# Designing a minibinder for ribosomal protein uL22

The target is large ribosomal subunit protein uL22 from Planctomycetota.

Target sequence: MSRFESKVRYHRGSPRKARLIADLVRGKSVDQALNLLTFSPKRAADNVRKALAAAIADAEQFEADVTKLVVSLSTVDEGPTMKRFQPKDRGRAHPIMKRSSHITIGVEERSAGRKRGSR

Starting binder sequence: DEYLDEEDKEDLIFIFEGMLKLYGMDPEEMKEQIKNFSRELLEVMYEMLKENPERFAKYLKNPEDIDYLIEIYKERIEKQ

Backbone model:
Amino acid sequence: MSRFESKVRYHRGSPRKARLIADLVRGKSVDQALNLLTFSPKRAADNVRKALAAAIADAEQFEADVTKLVVSLSTVDEGPTMKRFQPKDRGRAHPIMKRSSHITIGVEERSAGRKRGSR
Amino acid sequence: DEYLDEEDKEDLIFIFEGMLKLYGMDPEEMKEQIKNFSRELLEVMYEMLKENPERFAKYLKNPEDIDYLIEIYKERIEKQ
Repeated sequence: MSRFESKVRYHRGSPRKARLIADLVRGKSVDQALNLLTFSPKRAADNVRKALAAAIADAEQFEADVTKLVVSLSTVDEGPTMKRFQPKDRGRAHPIMKRSSHITIGVEERSAGRKRGSR
Repeated sequence: DEYLDEEDKEDLIFIFEGMLKLYGMDPEEMKEQIKNFSRELLEVMYEMLKENPERFAKYLKNPEDIDYLIEIYKERIEKQ
């Protein structure tokens, strides 16, 4: 049984929030995960959804049965912290730290079914 | 050391309210839905429930079950 993975790199936003959202969808069917992610319009949920959608599309290309896909891998790794300068006055910049993270979503067919391909 | 600001907390509350809309009518289904949550996620959700239980009770079949839901999260955390 192959696992199909996708990564969204350099997610701009709180790694902790992204990790909590990734944690929330782990182990759920792809339909359940997508339903939950629609309740948030924010960037973290959107990026988790994008990674999930890409993994599903990869699985579909390999003829996996989408109705049997579950989120088997859902992790967030801390990426580089980017130093940004927020303009406050034209002659002075104020440093701010922008956190980034790498969101990895993997899906695989659950072992309960014997179907090949989608129906 | 990473901090959740108020916007982040509100976003997580929206997702948690969505989960209750989908599964909150049955406490046993809720147990199933949270079984794979990390301690960190469970603690965040537990704190949200404790802070404002009436906000979440309205999504339950029986709002009086909010105390049982809080206990489900507490027991799960203690098993972690």

All structures and binding outcomes described here are computed predictions, and none has been measured experimentally.

## Variant 1: D8Y

Given D8Y, the binder is predicted to bind far worse than the parent sequence, meaning the best design so far (here, the starting one). D8, in the binder's first helix, forms a salt bridge with target K17. With tyrosine there, no reliable complex emerges, plausibly because a bulky, neutral ring cannot replace that charge pairing. D8 stays.

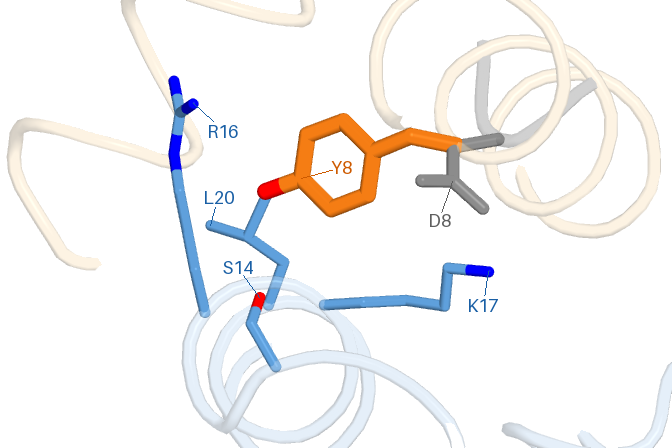
D8Y beside target S14, R16, K17 and L20, with the old side chain in gray, the new one in orange and target residues in blue. Only one of the repeated predictions is pictured each time, with dashes for its possible hydrogen bonds; only those that persist from model to model count as bonds in the text.

## Variant 2: K21F

In the presence of K21F, predicted binding appears essentially unaffected. Lysine at this helix 1 position only grazes target F39, and phenylalanine does the same, so the two rings form no substantial contact. Binder E2 gains a salt bridge to target R99 without evident benefit. The substitution is not kept.

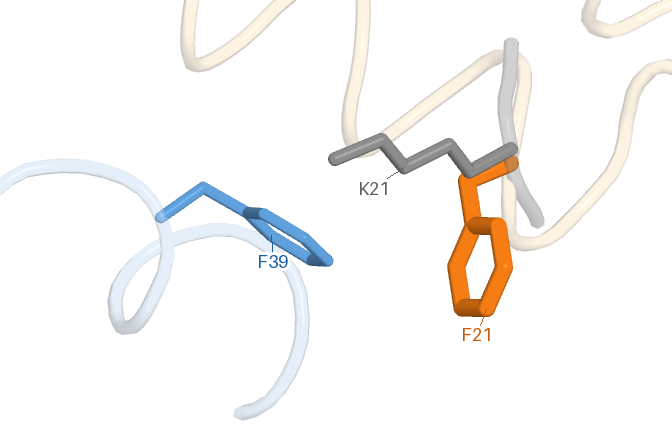
K21F shown with target F39.

## Variant 3: E10Q/Y23F

With E10Q/Y23F, the design ranks above the parent sequence in predicted binding. Both positions lie in helix 1, where neither E10 nor Q10 holds a lasting contact with the target. Y23 only brushes target Q32 and L36, whereas F23 rests against target K28 and Q32. Removing the hydroxyl may let the ring settle closer, although the two substitutions are not tested separately. Both enter the parent sequence.

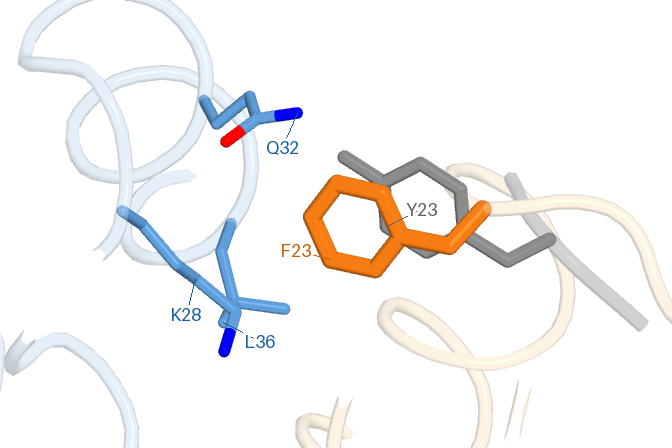
Y23F shown with target K28, Q32 and L36.

## Variant 4: D11P/I15Y

If the binder receives D11P/I15Y, it is expected to bind far worse. In helix 1, D11 forms a salt bridge with target K17 and a hydrogen bond with target S40, while I15 lies against target I21, L24, L36 and S40. The variant cannot be placed on the target with confidence. Proline removes the charge and may distort the helix, and tyrosine may crowd a largely aliphatic patch. Either could be responsible, and neither is retained.

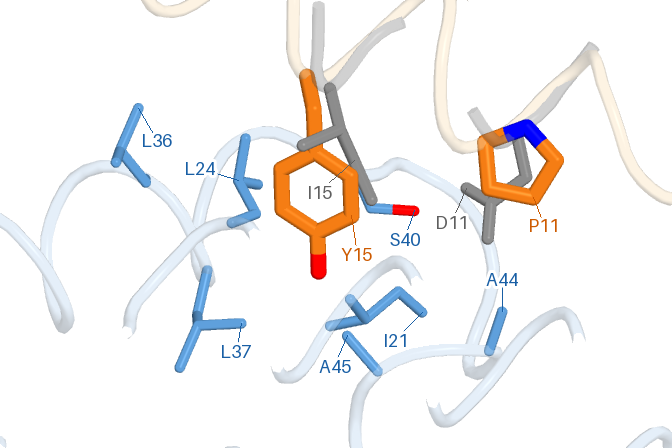
D11P/I15Y among target residues including I21, L24, L36 and S40.

## Variant 5: S38R

With S38R present, modelled binding is diminished. S38, in the loop before binder helix 3, hydrogen-bonds to target D23 through both backbone and side chain. Arginine keeps the backbone bond and leans against D23, but forms no salt bridge with it. Losing the well-placed hydroxyl probably outweighs a new salt bridge between binder E2 and target R19. Serine stays.

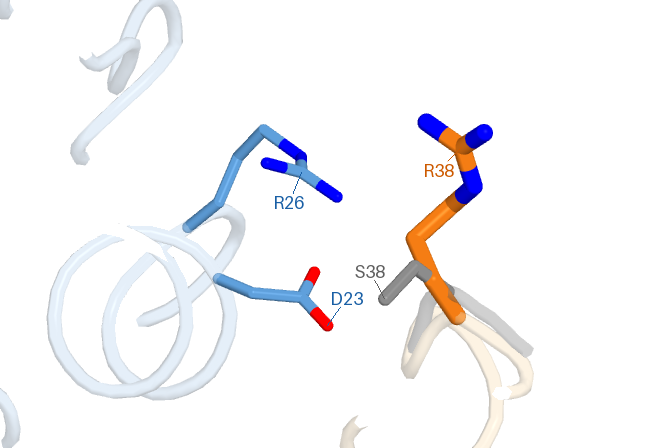
S38R beside target D23 and R26.

## Variant 6: I15L

Carrying I15L, the binder is predicted to outrank the parent sequence. In helix 1, isoleucine touches target I21, L24, L36 and S40, while leucine keeps only I21 and S40, so the contacts alone do not explain the gain. Leucine is similarly hydrophobic but branches farther from the backbone, which may suit the helix better. I15L is carried forward.

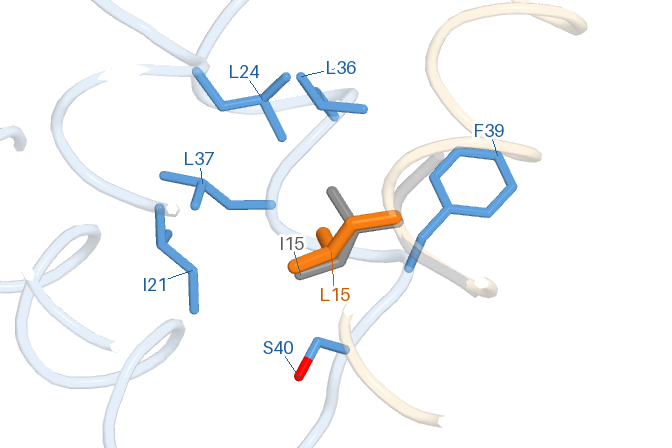
I15L with target I21, L24, L36, L37, F39 and S40.

## Variant 7: D8W/L12I

Given D8W/L12I, the binder is predicted to bind much more weakly. In helix 1, W8 lies against target K17 and L20 but cannot form the aspartate's salt bridge to K17. I12 touches target L20, as L12 does. Binder L4 also loses its hold on target R16 and K17. As with D8Y, the missing charge is a likely cause, though L12I may contribute. The pair is discarded.

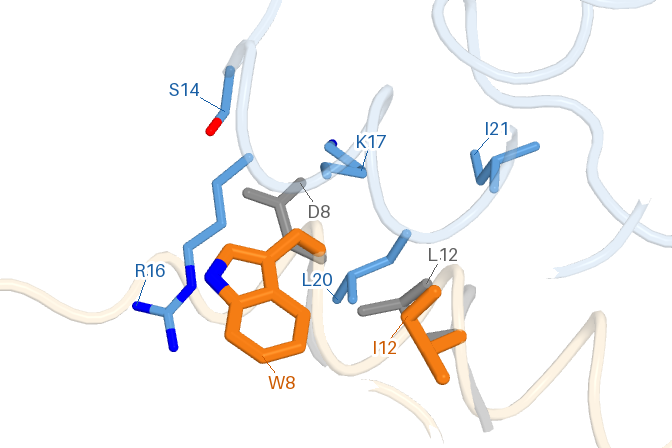
D8W/L12I near target S14, R16, K17, L20 and I21.

## Variant 8: E40Y

In the presence of E40Y, predicted binding appears greatly diminished. E40, in binder helix 3, forms salt bridges with target R16 and R19 and touches target L20. Tyrosine reaches R16 and L20 but makes neither bridge, and binder L4 and V44 lose contact with target R16 and L20, respectively. The arginines seem to need an acidic partner more than an aromatic surface. The parent sequence stands.

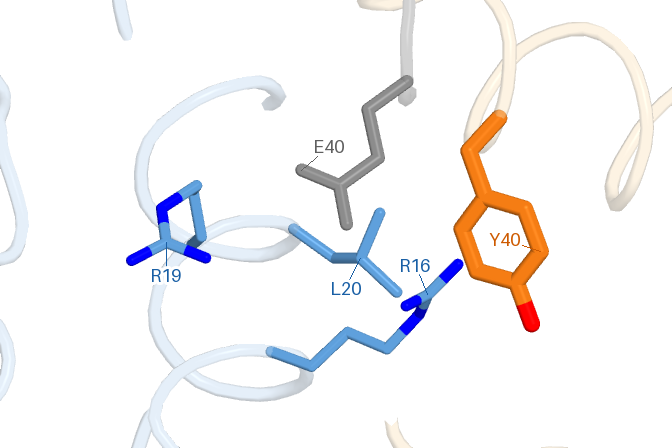
E40Y beside target R16, R19 and L20.

## Variant 9: D11V/F23S

With D11V/F23S, the design falls far below the parent sequence in computed binding. V11 still touches target K42 but loses the salt bridge to target K17 and the hydrogen bond to target S40. Farther along helix 1, the small S23 gives up the ring's contacts with target K28 and Q32. The two losses cannot be weighed separately, and both substitutions are dropped.

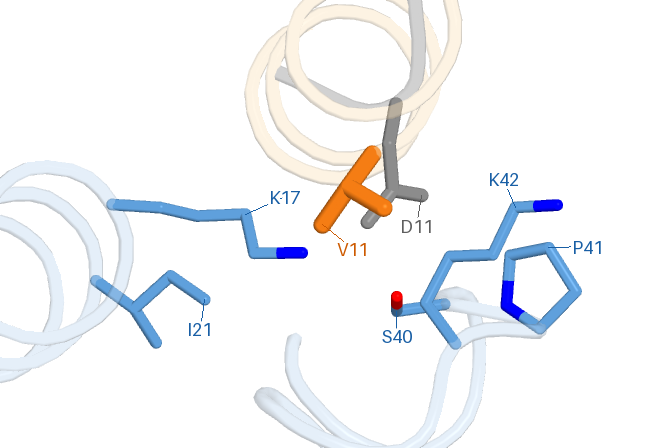
D11V with target K17, I21, S40, P41 and K42.

## Variant 10: D11A

If the binder is given D11A alone, it is expected to bind worse. Aspartate engages target K17, S40 and K42, whereas alanine merely skims target S40, P41 and A44. Because alanine suits a helix and adds no bulk, this single substitution suggests that the carboxylate's salt bridge and hydrogen bond matter in their own right. D11 is retained.

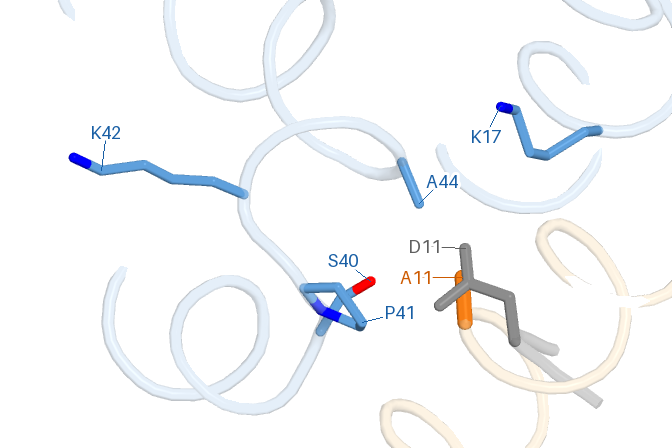
D11A with target K17, S40, P41, K42 and A44.

## Variant 11: G18I

With G18I present, modelled binding drops sharply. G18, in binder helix 1, makes only glancing contact with target L36 and F39. Isoleucine presses against both, but binder K21 loses target F39 and binder L22 loses target L36. Glycine may leave room for the helix to approach closely, so that added bulk displaces its neighbours. Glycine stays.

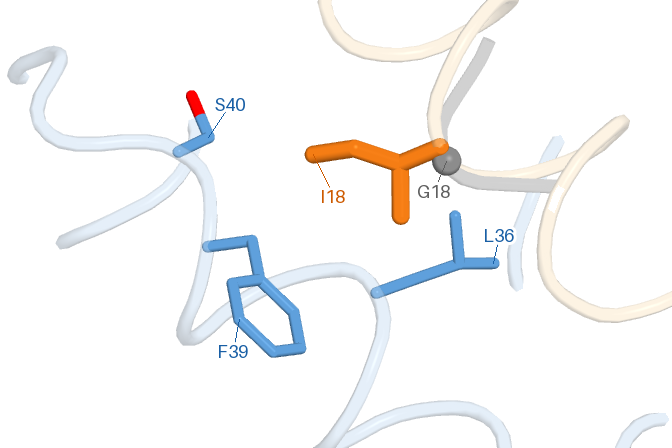
G18I facing target L36, F39 and S40.

## Variant 12: L4R

Carrying L4R, the binder is predicted to rank below the parent sequence. L4, in the binder's N-terminal loop, rests on target R16 and K17, whose long side chains offer hydrocarbon surface as well as charge. Arginine makes no persistent contact, perhaps because these basic residues repel it. The substitution is set aside.

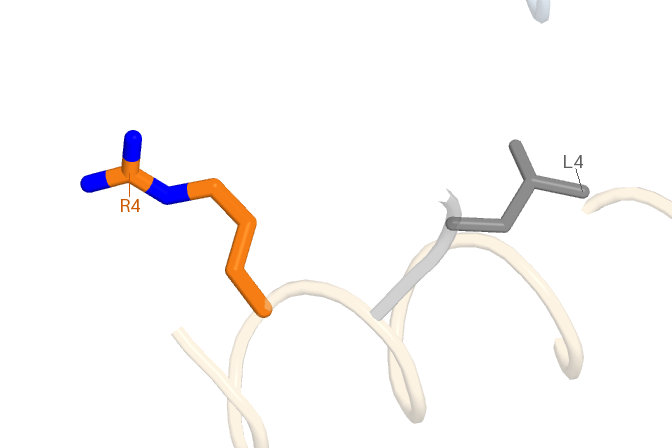
L4R, with the old binder overlaid on the new pose and no target residue near enough to draw.

## Variant 13: E7D/D11P

Given E7D/D11P, the binder is expected to bind far less well. In helix 1, E7 forms a salt bridge with target K42, which the shorter D7 apparently cannot reach. P11 still touches K42 but loses the polar links to target K17 and S40, and may also strain the helix. The share due to each substitution is unknown, and neither is kept.

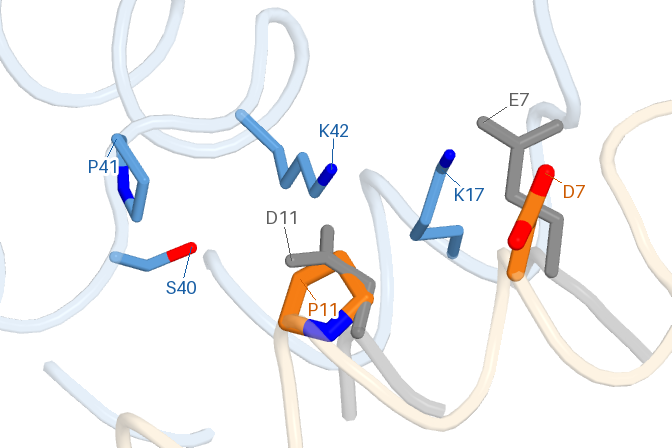
E7D/D11P near target K17, S40, P41 and K42.

## Variant 14: E40D

In the presence of E40D, predicted binding appears enhanced. Aspartate in helix 3 preserves the salt bridge to target R16 and the contact with target L20. The bridge to target R19 disappears, as does the backbone hydrogen bond between binder S38 and target D23, so the contacts do not account for the improvement. Taken with E40Y, the result suggests that negative charge matters here and that a shorter acid fits more comfortably. E40D joins the parent sequence.

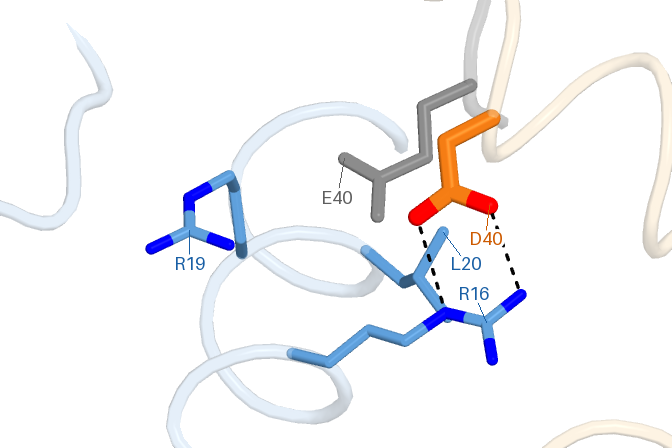
E40D beside target R16, R19 and L20.

## Variant 15: L4E

With L4E, the design ranks far below the parent sequence in predicted binding. The binder's loop leucine now contacts target R16, K17 and L20, whereas glutamate only brushes target G13 and S14. Despite the nearby positive charges, no salt bridge forms. Since both arginine and glutamate fare poorly, nonpolar packing is probably what this position supplies. L4 stays.

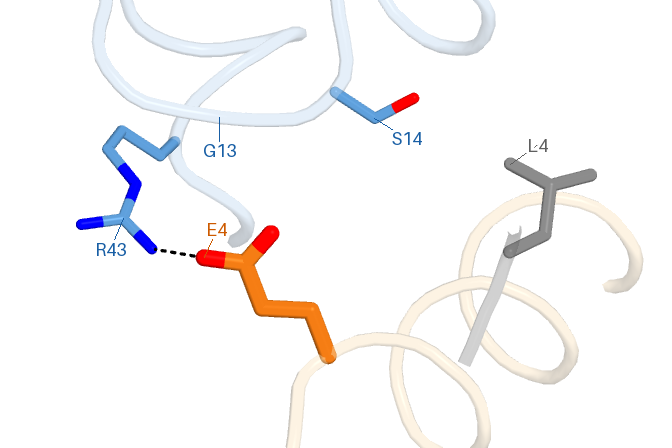
L4E with target G13, S14 and R43, the old binder overlaid on the new pose.

## Variant 16: L22Y/F23Y

If the binder receives L22Y/F23Y, it is predicted to bind much worse. In helix 1, L22 nestles against target N35, L36 and F39. Y22 hydrogen-bonds to N35 but leaves the two hydrophobic residues, and binder K21 also loses F39. Y23 keeps target K28 and Q32 and adds L36. Lost nonpolar packing at position 22 is a plausible cause, although the restored hydroxyl at position 23 may also count. Neither substitution is adopted.

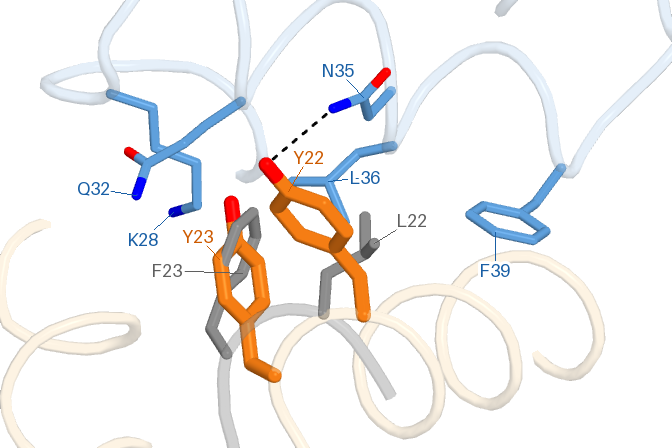
L22Y/F23Y with target K28, Q32, N35, L36 and F39.

## Variant 17: L4F

With L4F present, computed binding is reduced. Phenylalanine in this loop meets target R16, K17 and L20, just as leucine does. Binder Y3 gains a backbone hydrogen bond to target S14, while binder D11 loses its packing against target K17. These shifts explain little, but the outcome suggests that leucine's size and shape matter alongside its hydrophobicity. Leucine is retained.

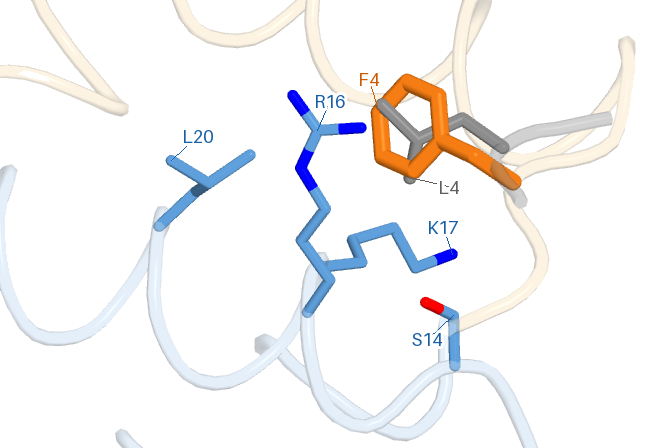
L4F beside target S14, R16, K17 and L20.

## Variant 18: D11R/S38Y

Carrying D11R/S38Y, the binder is predicted to rank far beneath the parent sequence. No dependable bound arrangement is found, so any explanation rests on the original contacts. R11 reverses the helix 1 charge facing target K17 and K42, and Y38 replaces the small loop serine that hydrogen-bonds to target D23. Either could disrupt the interface, and both are discarded.

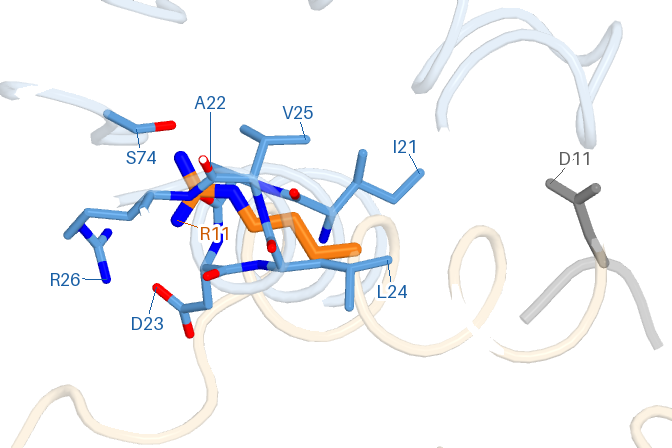
D11R, with the variant overlaid on the earlier design's pose, near target residues including I21, D23, L24 and R26.

## Variant 19: S38L

Given S38L, the binder is expected to bind far worse. Leucine has no hydroxyl to continue the loop's hydrogen bond to target D23, and the variant has no reliable placement on the target. Together with S38R, this points to a preference for a small hydrogen-bond donor. The parent sequence is unchanged.

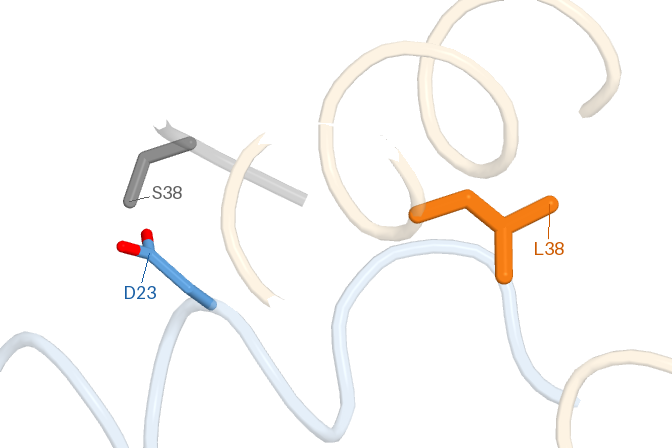
S38L beside target D23, with the variant overlaid on the earlier design's pose.

## The final design

The best design carries E10Q/I15L/Y23F/E40D. It is predicted to bind far better than the starting sequence, and its interface is modelled with confidence.

Final binder sequence: DEYLDEEDKQDLIFLFEGMLKLFGMDPEEMKEQIKNFSRDLLEVMYEMLKENPERFAKYLKNPEDIDYLIEIYKERIEKQ

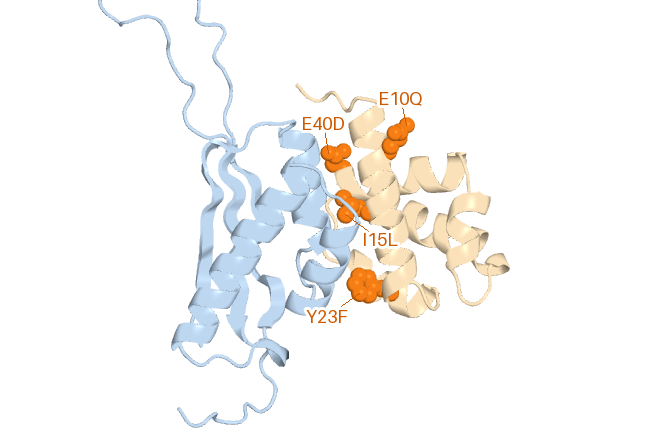
The whole final complex, with the target in pale blue, the binder in pale orange and side chains that differ from the start as orange spheres.

## What this target wants from a binder

The predictions favor acidic side chains opposite the target's basic residues: binder D8 and D11 at target K17, binder E7 at target K42, and binder D40 at target R16. Single substitutions support positions 8, 11 and 40, with aspartate preferred to glutamate at 40. The acidic target D23 is best met, among the residues tried, by the small hydroxyl of binder S38.

For nonpolar contacts, the predictions favor leucine at binder position 4, against target R16, K17 and L20, and at position 15, against target I21, F39 and S40. Binder L22 covers target N35, L36 and F39, and binder F23 meets target K28 and Q32, though both are tested only in paired substitutions. Binder L12, F37, L41 and V44 complete the modelled packing around target L20 and L24, but none is varied alone.

The changes to avoid, according to these predictions, are removing the interface acids, placing a charge or ring at binder position 4, and putting bulky residues at binder G18 or S38. Proline at binder position 11 also looks unfavorable. A larger side chain or an extra contact does not by itself improve predicted binding, and the substitutions carried forward all stay close in size to the residues they replace.